User: The target is an Lrp/AsnC family transcriptional regulator from the TACK group of archaea, and the chain shown may be only one domain of it. The starting binder is an antibody Fv, a heavy-chain and a light-chain variable domain. Residues are numbered sequentially along each chain.
Target sequence: MVEAFIFIVAEPNKIDKVGTEVRKIENVKEAYAVTGEFDIVIKVEAKDFSELSKVVKDKLLNIAGVVKTTTSVVIERY
Starting binder: VH: QVQLKQSDAELVKPGASVKISCKASGYTLTKKFLHWVKQKPEQGLDWIGYISTSFGEIKYNEKFKDKVTLTADKSSSTASMHLNSLTSEDSAVYFCKRNGYGSDYWGQGTTLTVSS VL: DILMTQSHKFMSTSVGDRVSITCKASQDFDGNVAWYQQKPGRSPKVLIYSDTKRYTGVPDRFTGSGSGTDFTLTISNVQSEDLTDYFCQQDYKFRLTFGVGTKLELK

In silico complex, binder last:
Amino acid sequence: MVEAFIFIVAEPNKIDKVGTEVRKIENVKEAYAVTGEFDIVIKVEAKDFSELSKVVKDKLLNIAGVVKTTTSVVIERY
Amino acid sequence: QVQLKQSDAELVKPGASVKISCKASGYTLTKKFLHWVKQKPEQGLDWIGYISTSFGEIKYNEKFKDKVTLTADKSSSTASMHLNSLTSEDSAVYFCKRNGYGSDYWGQGTTLTVSS
Amino acid sequence: DILMTQSHKFMSTSVGDRVSITCKASQDFDGNVAWYQQKPGRSPKVLIYSDTKRYTGVPDRFTGSGSGTDFTLTISNVQSEDLTDYFCQQDYKFRLTFGVGTKLELK
Repeated sequence: MVEAFIFIVAEPNKIDKVGTEVRKIENVKEAYAVTGEFDIVIKVEAKDFSELSKVVKDKLLNIAGVVKTTTSVVIERY
Repeated sequence: QVQLKQSDAELVKPGASVKISCKASGYTLTKKFLHWVKQKPEQGLDWIGYISTSFGEIKYNEKFKDKVTLTADKSSSTASMHLNSLTSEDSAVYFCKRNGYGSDYWGQGTTLTVSS
Repeated sequence: DILMTQSHKFMSTSVGDRVSITCKASQDFDGNVAWYQQKPGRSPKVLIYSDTKRYTGVPDRFTGSGSGTDFTLTISNVQSEDLTDYFCQQDYKFRLTFGVGTKLELK
């Protein structure tokens, strides 16, 4: 099992639109609108890196209003 | 349909309570967002609420807050809607629907008739 | 709540025509619109999701469009099986509201 945090930049007037869509994705366990450089942070779980890659390429990047994503794979839980 | 199966039609008396169930055949269908919707003949659709076990959330339309209780049983992949204090205004077809990304599926509907 | 208004409860058309069914939101919102087809005695079937994306298996004669508060389902080359009910849905923060529907009839 692979865990990751994915940081999303959204078009200015589409933050809630993107947030609603990302919560529909089966792999998404947590989703938050945040301040700062990014607009939305999600926590995802996948069976392996292949599935994680498909979540990003086939789902996240196809959501209208997503400008870019940055994926941080969890290597240790404290 | 085969993916979401709802309980059979109900004929009940005013003042009674009823439970309408929705059983998922897929392992993840009830985890994200399972919505309940009311449809009266020749009327629009009224959103009742949703349950999400993956987010630990239950939300109700204020219109139905005192009428409806939503539950889900993870072990049986079954969600249920309990309606109390039934009146003729509750006579309708009730649907469960799954709302996922690129995945939108409805149960076959359950007809509730409240008559004296 | 965001109200979705379909101004025409009935629309008459002929096979082969182009028809547009409109849905107007009561205010601007940062959410998604879906369109459904419902045949008598059946459960709704999604045609369009996320404003403009055609659901898998839906013929390309069905097109979703719109901006701001005005949303449209267009059916090009209307077929006899298309003569049924259509309604819109919005999903802002997962609180759904629906248009009352438009019945497409032959006349």
Which part of the target does this antibody face?

Reply: Mostly a helix running from Ile15 to Lys24, with the loop after it (Ile25, Glu26, Val28), Lys29 on a strand, and Asp58, Lys59 and Asn62 on a second helix. The surface is strongly charged. Lys14, Lys17, Arg23, Lys24, Lys29 and Lys59 are positive, with Asp16, Glu21, Glu26 and Asp58 scattered among them. The heavy-chain covers the Arg23 and Lys24 end, and the light-chain covers Asp16, Lys17 and Glu21. All of this, structures and binding effects alike, is calculated; nothing here has been measured.

User: Take heavy-chain Asn99→Glu together with heavy-chain Gly100→Ala, in CDR-H3. Both old residues only graze the target's Lys24. Does this pair of edits hurt the predicted binding?

Reply: No, it is predicted to help, and this variant becomes the current lead. Glu99 now packs against Lys24 and forms a salt bridge with it, while Ala100 still makes only marginal contact. Light-chain Lys93 also pairs with the target's Asp16. An acid facing a lysine is a likely reason, but the two edits aren't separated.

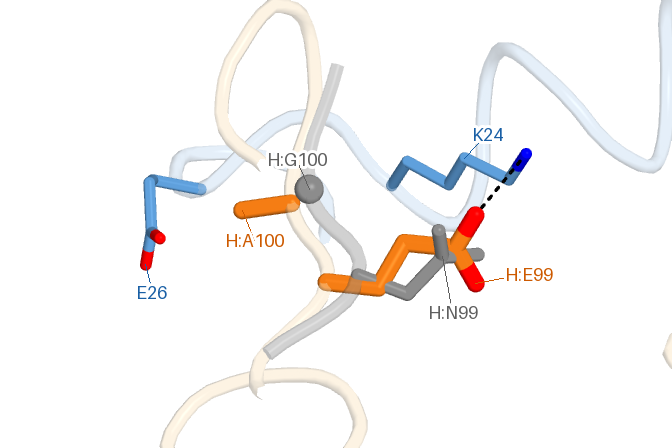
Heavy-chain Asn99→Glu and Gly100→Ala beside the target's Lys24 and Glu26, with the old side chains gray, the new ones orange and the target's residues blue. These views use one predicted model apiece and draw its polar contacts as dashes; the text counts only contacts that most of the models share.

User: Next, light-chain Asp30→Glu in CDR-L1. Asp30 lies along the target's Lys14, Asp16 and Lys17, and hydrogen-bonds to the backbone of Ile15, Asp16 and Lys17. Say whether the edit raises predicted binding.

Reply: It doesn't; predicted binding is flat, and the current lead stays. Glu30 keeps most of those contacts and reaches Asn13 as well, though its side chain no longer bonds to the backbone of Lys17. The charge is the same and the side chain only slightly longer, which probably explains the small effect.

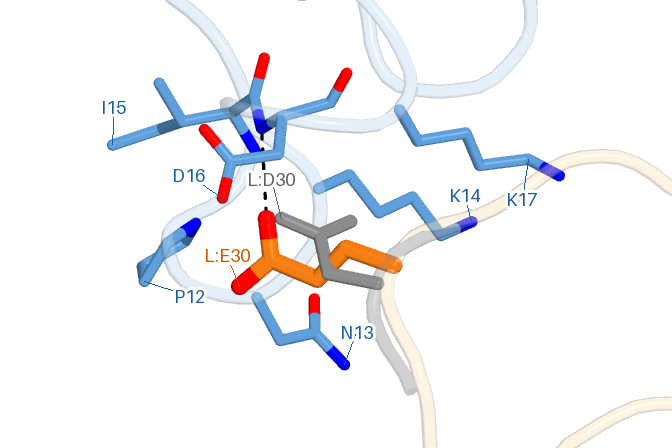
Light-chain Asp30→Glu beside target residues Asn13, Lys14, Ile15, Asp16 and Lys17.

User: Light-chain Asp91, in CDR-L3, makes a salt bridge with the target's Lys24. Is predicted binding tighter or looser after Asp91→His?

Reply: Looser, so the edit isn't carried forward. His91 still packs on Lys24, but the salt bridge is gone, and nearby light-chain Asp30 and Asn32 lose some of their contacts with Lys17 and Glu21. The likeliest reason is the loss of a negative charge facing a lysine.

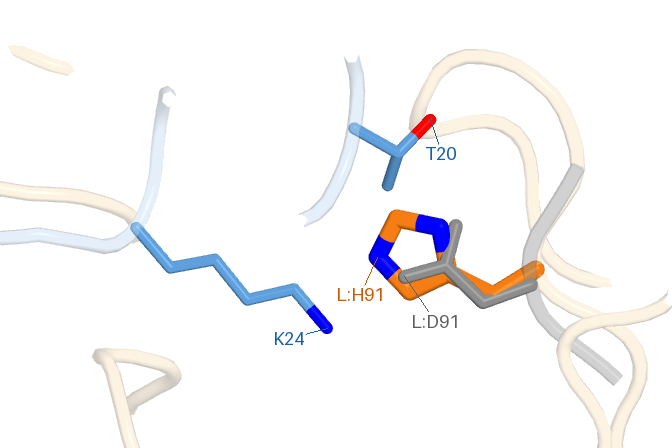
Light-chain Asp91→His beside the target's Thr20 and Lys24.

User: On the heavy-chain, Phe55 in CDR-H2 lays its ring against the target's Arg23. Does Phe55→Asp hurt predicted binding?

Reply: Yes, by a large margin, and the current lead is unchanged. Asp55 does gain a salt bridge with Arg23, but heavy-chain Lys32 and Phe33 lose their packing on Lys24. Heavy-chain Glu57 already pairs with Arg23, so a second acid probably adds less than the aromatic ring it replaces.

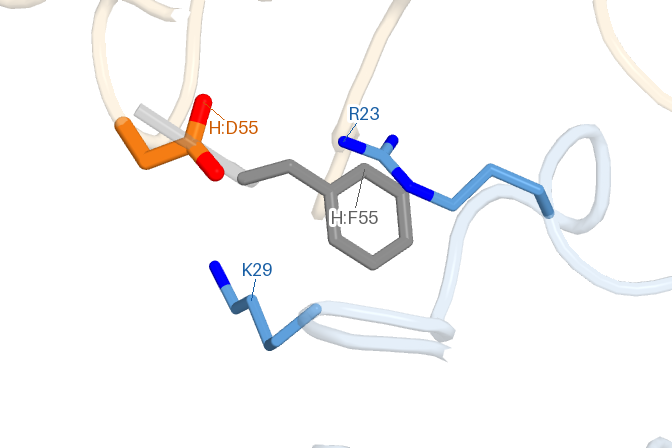
Heavy-chain Phe55→Asp near the target's Arg23 and Lys29, with the old binder laid onto the new pose.

User: Same position, different side chain: Phe55→Tyr, again replacing a ring that packs on Arg23. Say whether that raises predicted binding.

Reply: It does, and the variant becomes the current lead. Tyr55 keeps the packing on Arg23, and its side chain adds a hydrogen bond to that residue's backbone. Keeping the ring while gaining a polar contact is the probable reason.

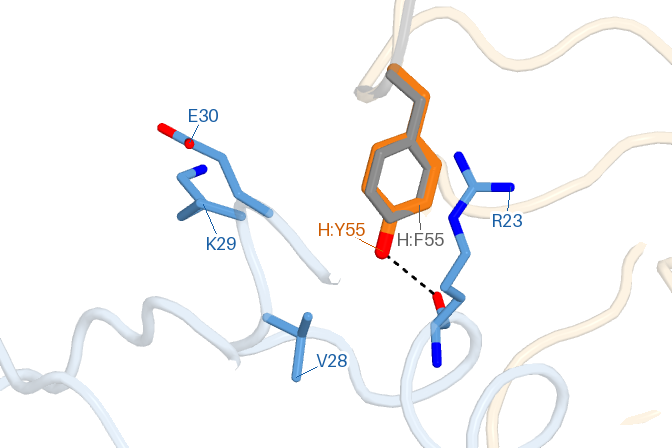
Heavy-chain Phe55→Tyr beside target residues Arg23, Val28, Lys29 and Glu30.

User: Now two edits at once: heavy-chain Tyr55→Ser and light-chain Tyr92→Ala. Tyr55 has the Arg23 contacts you just described, and Tyr92 packs on and hydrogen-bonds to the target's Asp16. Tighter or looser?

Reply: Much looser, according to the prediction, so neither edit is kept. Ser55 and Ala92 both lack any lasting contact with the target. Heavy-chain Phe33 also comes off Lys24, and light-chain Asp30 loses its backbone pairing with Lys17. Two aromatic contacts vanish together, which probably accounts for the size of the drop, but the shares can't be divided.

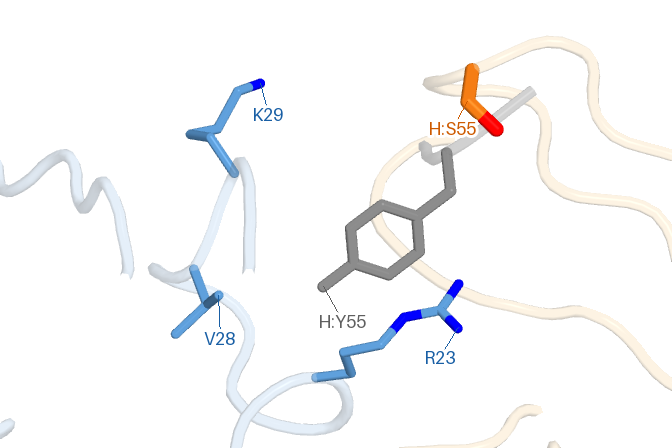
Heavy-chain Tyr55→Ser, one of the variant's two edits, near the target's Arg23, Val28 and Lys29.

User: Heavy-chain Phe33, in CDR-H1, packs on the target's Arg23 and Lys24 in the current lead. Does Phe33→Ile hurt predicted binding?

Reply: Yes, badly, and the lead stands. Ile33 still rests on Arg23 but not on Lys24. Tyr55 loses its hydrogen bond to the backbone of Arg23, and light-chain Lys93 loses its salt bridge with Asp16. Ile is greasy but has no aromatic ring to offer these charged side chains, which may be why it falls short.

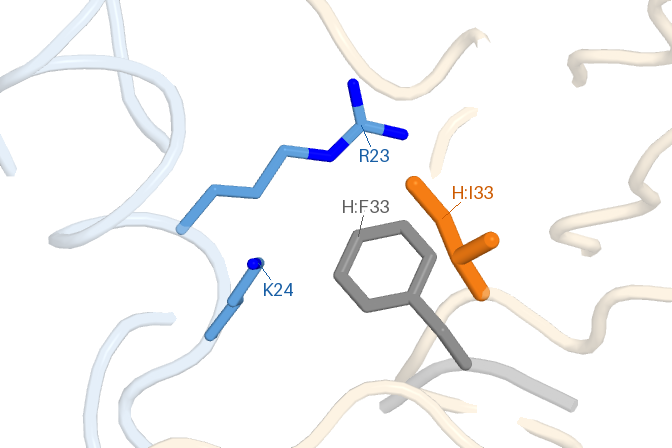
Heavy-chain Phe33→Ile beside the target's Arg23 and Lys24.

User: Light-chain Phe94, in CDR-L3, packs on the target's Thr20, Arg23 and Lys24. Say whether Phe94→His raises predicted binding.

Reply: It does, and this becomes the current lead. His94 touches the same three residues. Elsewhere the changes are mixed: the backbone of light-chain Lys93 gains a hydrogen bond to Thr20, but its salt bridge with Asp16 is lost, as is a hydrogen bond from Asn32 to Lys17. The contacts don't really explain the gain. A more polar ring may simply suit this charged surface better.

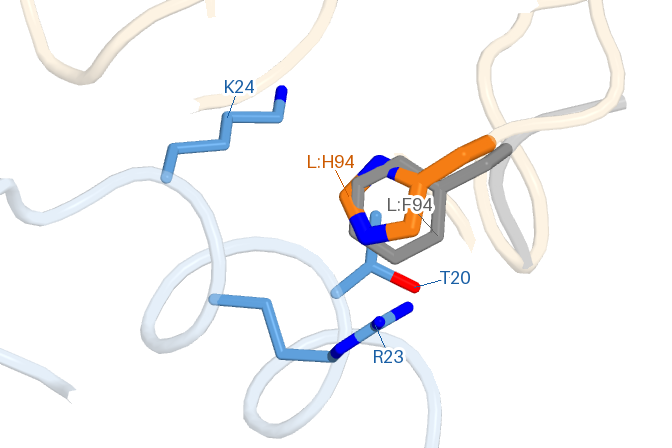
Light-chain Phe94→His beside the target's Thr20, Arg23 and Lys24.

User: What about light-chain Ser50→Phe in CDR-L2? Ser50 makes a hydrogen bond to the target's Glu21. Is predicted binding tighter or looser afterwards?

Reply: Looser, so Ser50 stays. Phe50 spreads over Lys17, Glu21, Ile63 and Ala64, which looks like a richer contact. But light-chain Asn32 loses its hydrogen bonds to Lys17 and Glu21, along with Ser50's own. Here the added bulk seems to cost more in polar contacts than it returns.

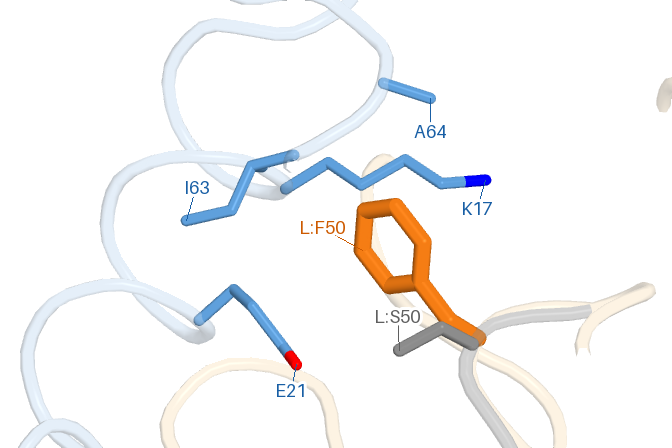
Light-chain Ser50→Phe beside the target's Lys17, Glu21, Ile63 and Ala64.

User: Back to heavy-chain position 55. Tyr55 packs on Arg23 and hydrogen-bonds to its backbone. Does Tyr55→Phe hurt predicted binding in the current lead?

Reply: No, predicted binding is essentially unchanged, and the lead keeps Tyr55. Phe55 holds the packing and gives up the hydrogen bond. Meanwhile heavy-chain Lys32 picks up a hydrogen bond to the backbone of Arg23, and heavy-chain Arg98 forms a salt bridge with Glu26. Those gains may offset the loss. So the advantage of Tyr over Phe seen earlier depends on the rest of the design.

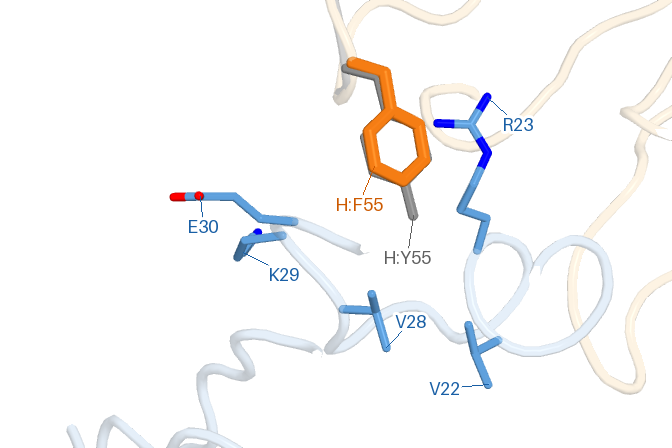
Heavy-chain Tyr55→Phe beside target residues Val22, Arg23, Val28, Lys29 and Glu30.

User: Another pair: heavy-chain Phe33→Trp with light-chain Gly31→Arg. Phe33 now packs on Arg23 alone, and the backbone of Gly31 hydrogen-bonds to Lys17. Say whether the pair raises predicted binding.

Reply: It doesn't; it lowers it sharply, and the lead is unchanged. Trp33 still packs on Arg23, but Arg31 hardly meets Lys17 and its backbone bond is gone. Heavy-chain Lys32 also loses its packing on Lys24 and Ile25. Placing an arginine near a lysine is a plausible part of the problem, though the larger ring could be too, and nothing here separates them.

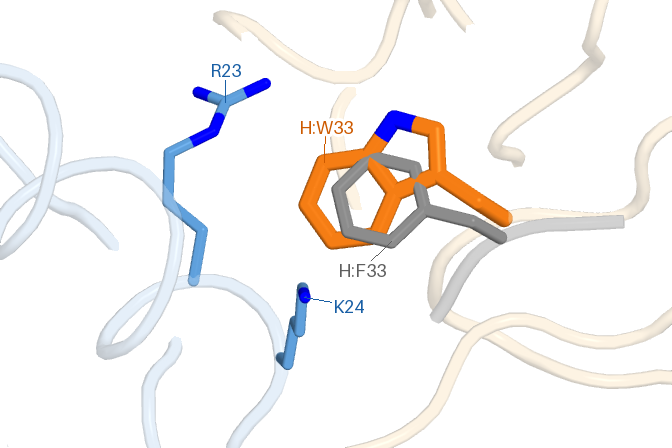
Heavy-chain Phe33→Trp, one of the variant's two edits, beside the target's Arg23 and Lys24.

User: Next, heavy-chain Lys32→Asp with light-chain Lys93→Arg. Lys32 packs on Lys24, Ile25 and Glu26, and its side chain hydrogen-bonds to the backbone of Ile25 and Val28. Lys93 packs on Asp16, and its backbone bonds to Thr20. Tighter or looser?

Reply: Far looser, by prediction, so both lysines stay. Asp32 has no stable contact at all, although neighboring Lys31 moves onto Glu26. Arg93 keeps the backbone bond to Thr20 and forms a salt bridge with Asp16. The lost contacts are all at position 32, where a short acid near Glu26 is a poor substitute for a long lysine. That points to Asp32, but the pair isn't split.

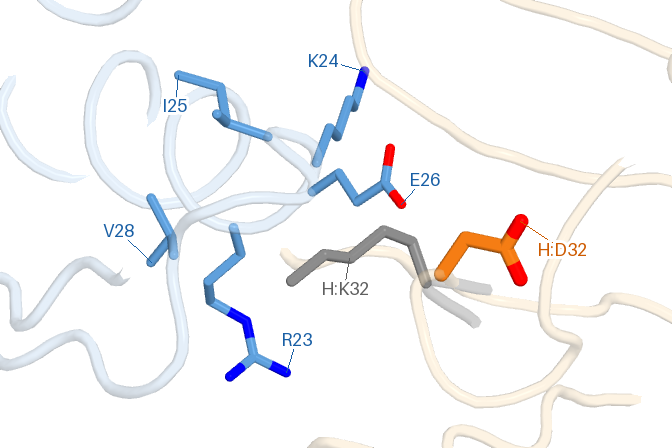
Heavy-chain Lys32→Asp, one of the variant's two edits, near the target's Arg23, Lys24, Ile25, Glu26 and Val28.

User: Now heavy-chain Glu99→Tyr with light-chain Asp30→Tyr. Glu99 has its salt bridge with Lys24, and Asp30 its network along Lys14 to Lys17. Does this pair hurt predicted binding?

Reply: Yes, heavily, and the lead holds. Tyr99 still packs on Lys24 and hydrogen-bonds to it. Tyr30 packs only on Asn13, keeping the backbone pairing with Lys17 but losing the side-chain bonds. Two negative charges facing lysines disappear at once, a likely reason for the drop, though it can't be assigned to either edit.

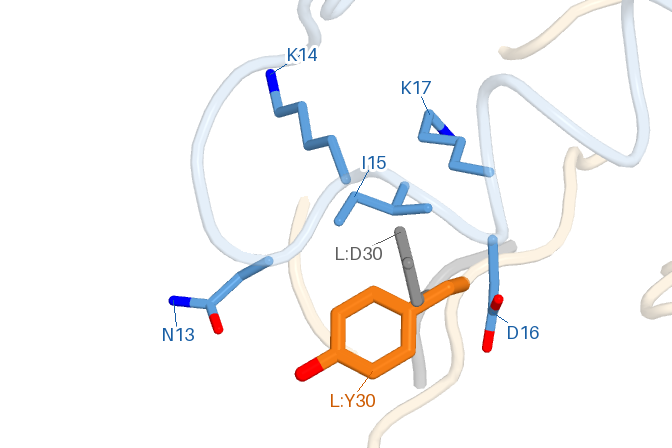
Light-chain Asp30→Tyr, one of the variant's two edits, beside target residues Asn13, Lys14, Ile15, Asp16 and Lys17.

User: Heavy-chain Ser52, in CDR-H2, has no steady contact with the target. Say whether Ser52→Ala raises predicted binding.

Reply: It doesn't; it lowers it, so Ser52 remains. Ala52 doesn't touch the target either, and light-chain Lys93 even gains a salt bridge with Asp16. The contacts offer no explanation. The effect may lie within the antibody itself, but that is a guess.

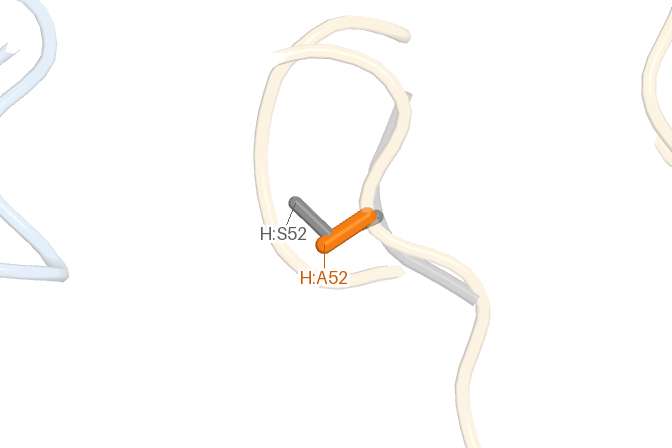
Heavy-chain Ser52→Ala, with no target residue close enough to be drawn.

User: Heavy-chain Phe33 once more, packing on Arg23. Is predicted binding tighter or looser after Phe33→Tyr?

Reply: Looser, and Phe33 stays. Tyr33 keeps the packing and adds a hydrogen bond to Arg23, while heavy-chain Arg98 gains a salt bridge with Glu26. Against that, light-chain His94 no longer packs on Arg23. The contact changes don't clearly account for the loss; perhaps the added polar group is unwelcome here.

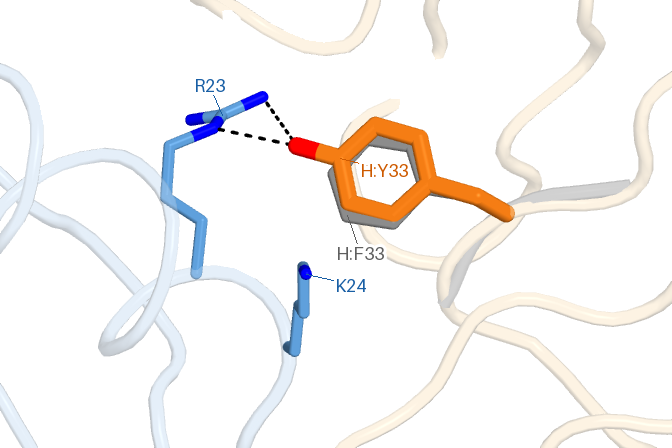
Heavy-chain Phe33→Tyr beside the target's Arg23 and Lys24.

User: Two edits in CDR-H3: heavy-chain Glu99→Trp and Tyr101→Arg. Glu99 pairs with Lys24. Tyr101 packs on Lys24, Ile25, Lys59 and Ile63, and shares a backbone hydrogen bond with Lys24. Do they hurt predicted binding?

Reply: Yes, they are predicted to be very damaging, and the lead is unchanged. Trp99 packs on Lys24 without a salt bridge, and Arg101 has little more than a glancing contact with Glu26. Light-chain Ser50 also loses its bond to Glu21. Together the edits remove an acid and add a base next to lysines, which is probably unfavorable, but their effects can't be told apart.

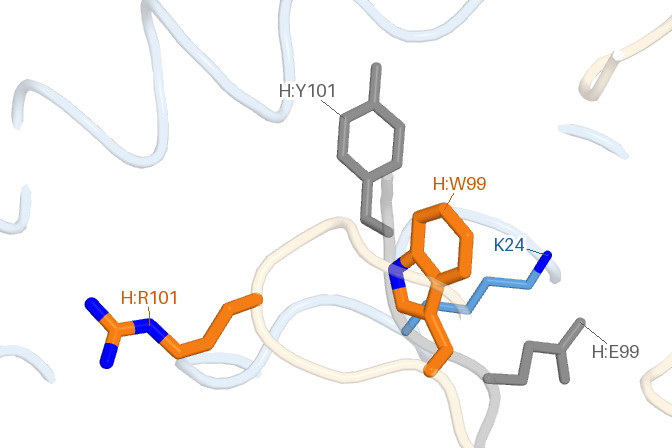
Heavy-chain Glu99→Trp and Tyr101→Arg near the target's Lys24, with the old binder laid onto the new pose.

User: On the light-chain, Asn32→Tyr with Lys53→Asn. Asn32 packs on and hydrogen-bonds to Lys17 and Glu21, and the Lys53 side chain bonds to the backbone of Asn62. Say whether this pair raises predicted binding.

Reply: It doesn't; binding is predicted to weaken, and the lead stays. Tyr32 packs on Lys17 and Glu21 and bonds to the backbone of Ala64, but the old hydrogen bonds go. Asn53 reaches nothing steadily, perhaps because it is shorter than lysine. Gly31 and Ser50 lose their hydrogen bonds too. Which edit matters more is unclear.

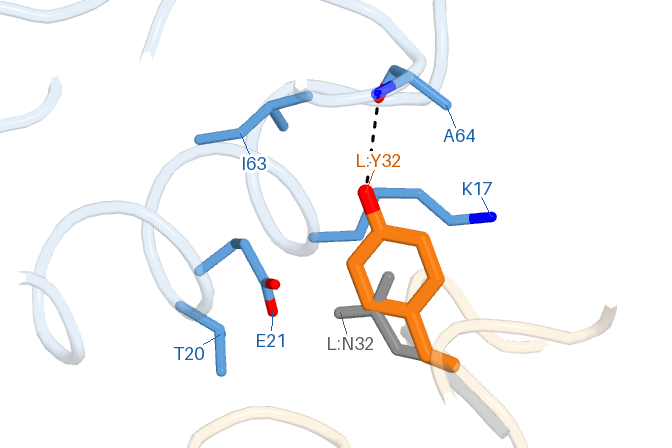
Light-chain Asn32→Tyr, one of the variant's two edits, beside the target's Lys17, Glu21, Ile63 and Ala64.

User: And heavy-chain Tyr55→Arg with light-chain Gly31→Tyr? Tyr55 packs on Arg23 and bonds to its backbone, while the backbone of Gly31 bonds to Lys17. Tighter or looser?

Reply: Much looser in the prediction, so neither is adopted. Arg55 sits close to Arg23, like charge against like, and the ring's packing is lost. Tyr31 keeps the backbone bond to Lys17. The repulsion at position 55 is a likely contributor, though Tyr31 isn't tested alone.

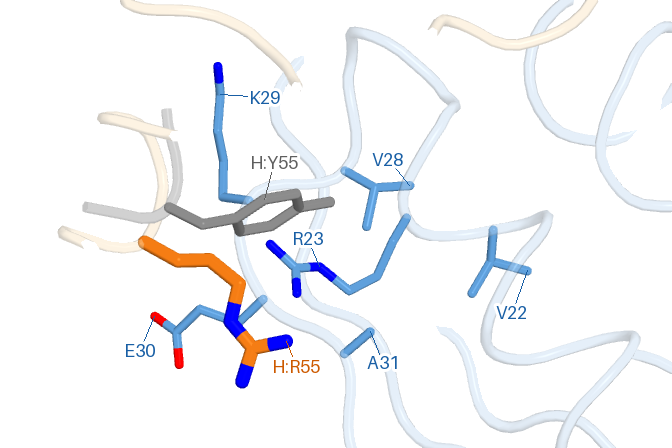
Heavy-chain Tyr55→Arg, one of the variant's two edits, beside the target's Arg23, Val28, Lys29 and Glu30.

User: So which design comes out best overall?

Reply: The one that carries heavy-chain Asn99→Glu, Gly100→Ala and Phe55→Tyr, plus light-chain Phe94→His. It is predicted to bind far better than the starting antibody.
Best design: VH: QVQLKQSDAELVKPGASVKISCKASGYTLTKKFLHWVKQKPEQGLDWIGYISTSYGEIKYNEKFKDKVTLTADKSSSTASMHLNSLTSEDSAVYFCKREAYGSDYWGQGTTLTVSS VL: DILMTQSHKFMSTSVGDRVSITCKASQDFDGNVAWYQQKPGRSPKVLIYSDTKRYTGVPDRFTGSGSGTDFTLTISNVQSEDLTDYFCQQDYKHRLTFGVGTKLELK

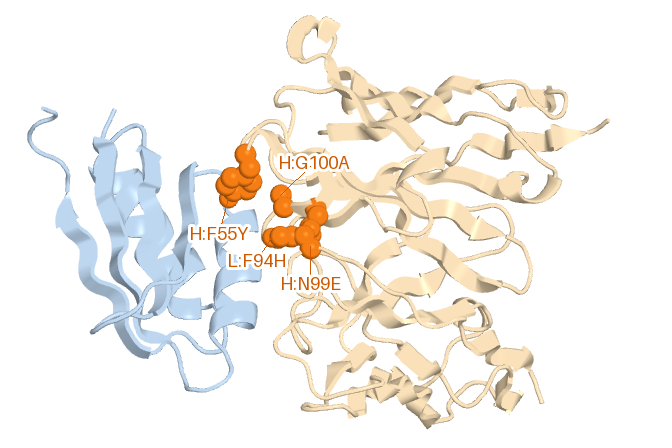
The whole final complex, with the target pale blue, the binder pale orange, and the side chains that differ from the start shown as orange spheres.

User: What does this target want from a binder?

Reply: The predictions favor acids facing its lysines. Light-chain Asp91 suits Lys24, and position 30 accepts Asp or Glu near Lys17. Heavy-chain Glu99 also fits Lys24, though it arrived with Ala100, and its replacements were only tried in pairs.

Arg23 calls for aromatic rings from the heavy-chain. Position 55 takes Tyr or Phe; Asp is much worse, and Ser and Arg each fail as part of a pair. Position 33 is stricter: Phe is favored over Ile and Tyr, and over Trp in a paired variant. At light-chain 94, His is preferred to Phe, for reasons the contacts leave open.

Some positions favor their original residues: light-chain Ser50, and heavy-chain Ser52 despite its lack of contact. Heavy-chain Lys32 and Tyr101 and light-chain Asn32, Lys53 and Tyr92 also look worth keeping, on the weaker evidence of paired edits.

What to avoid is positive charge pointed at Arg23 or the lysines, and bulk that displaces polar contacts around Lys17 and Glu21. Nor is a new salt bridge or hydrogen bond enough by itself: Asp55 and Tyr33 each gain one, and both are predicted to bind less well.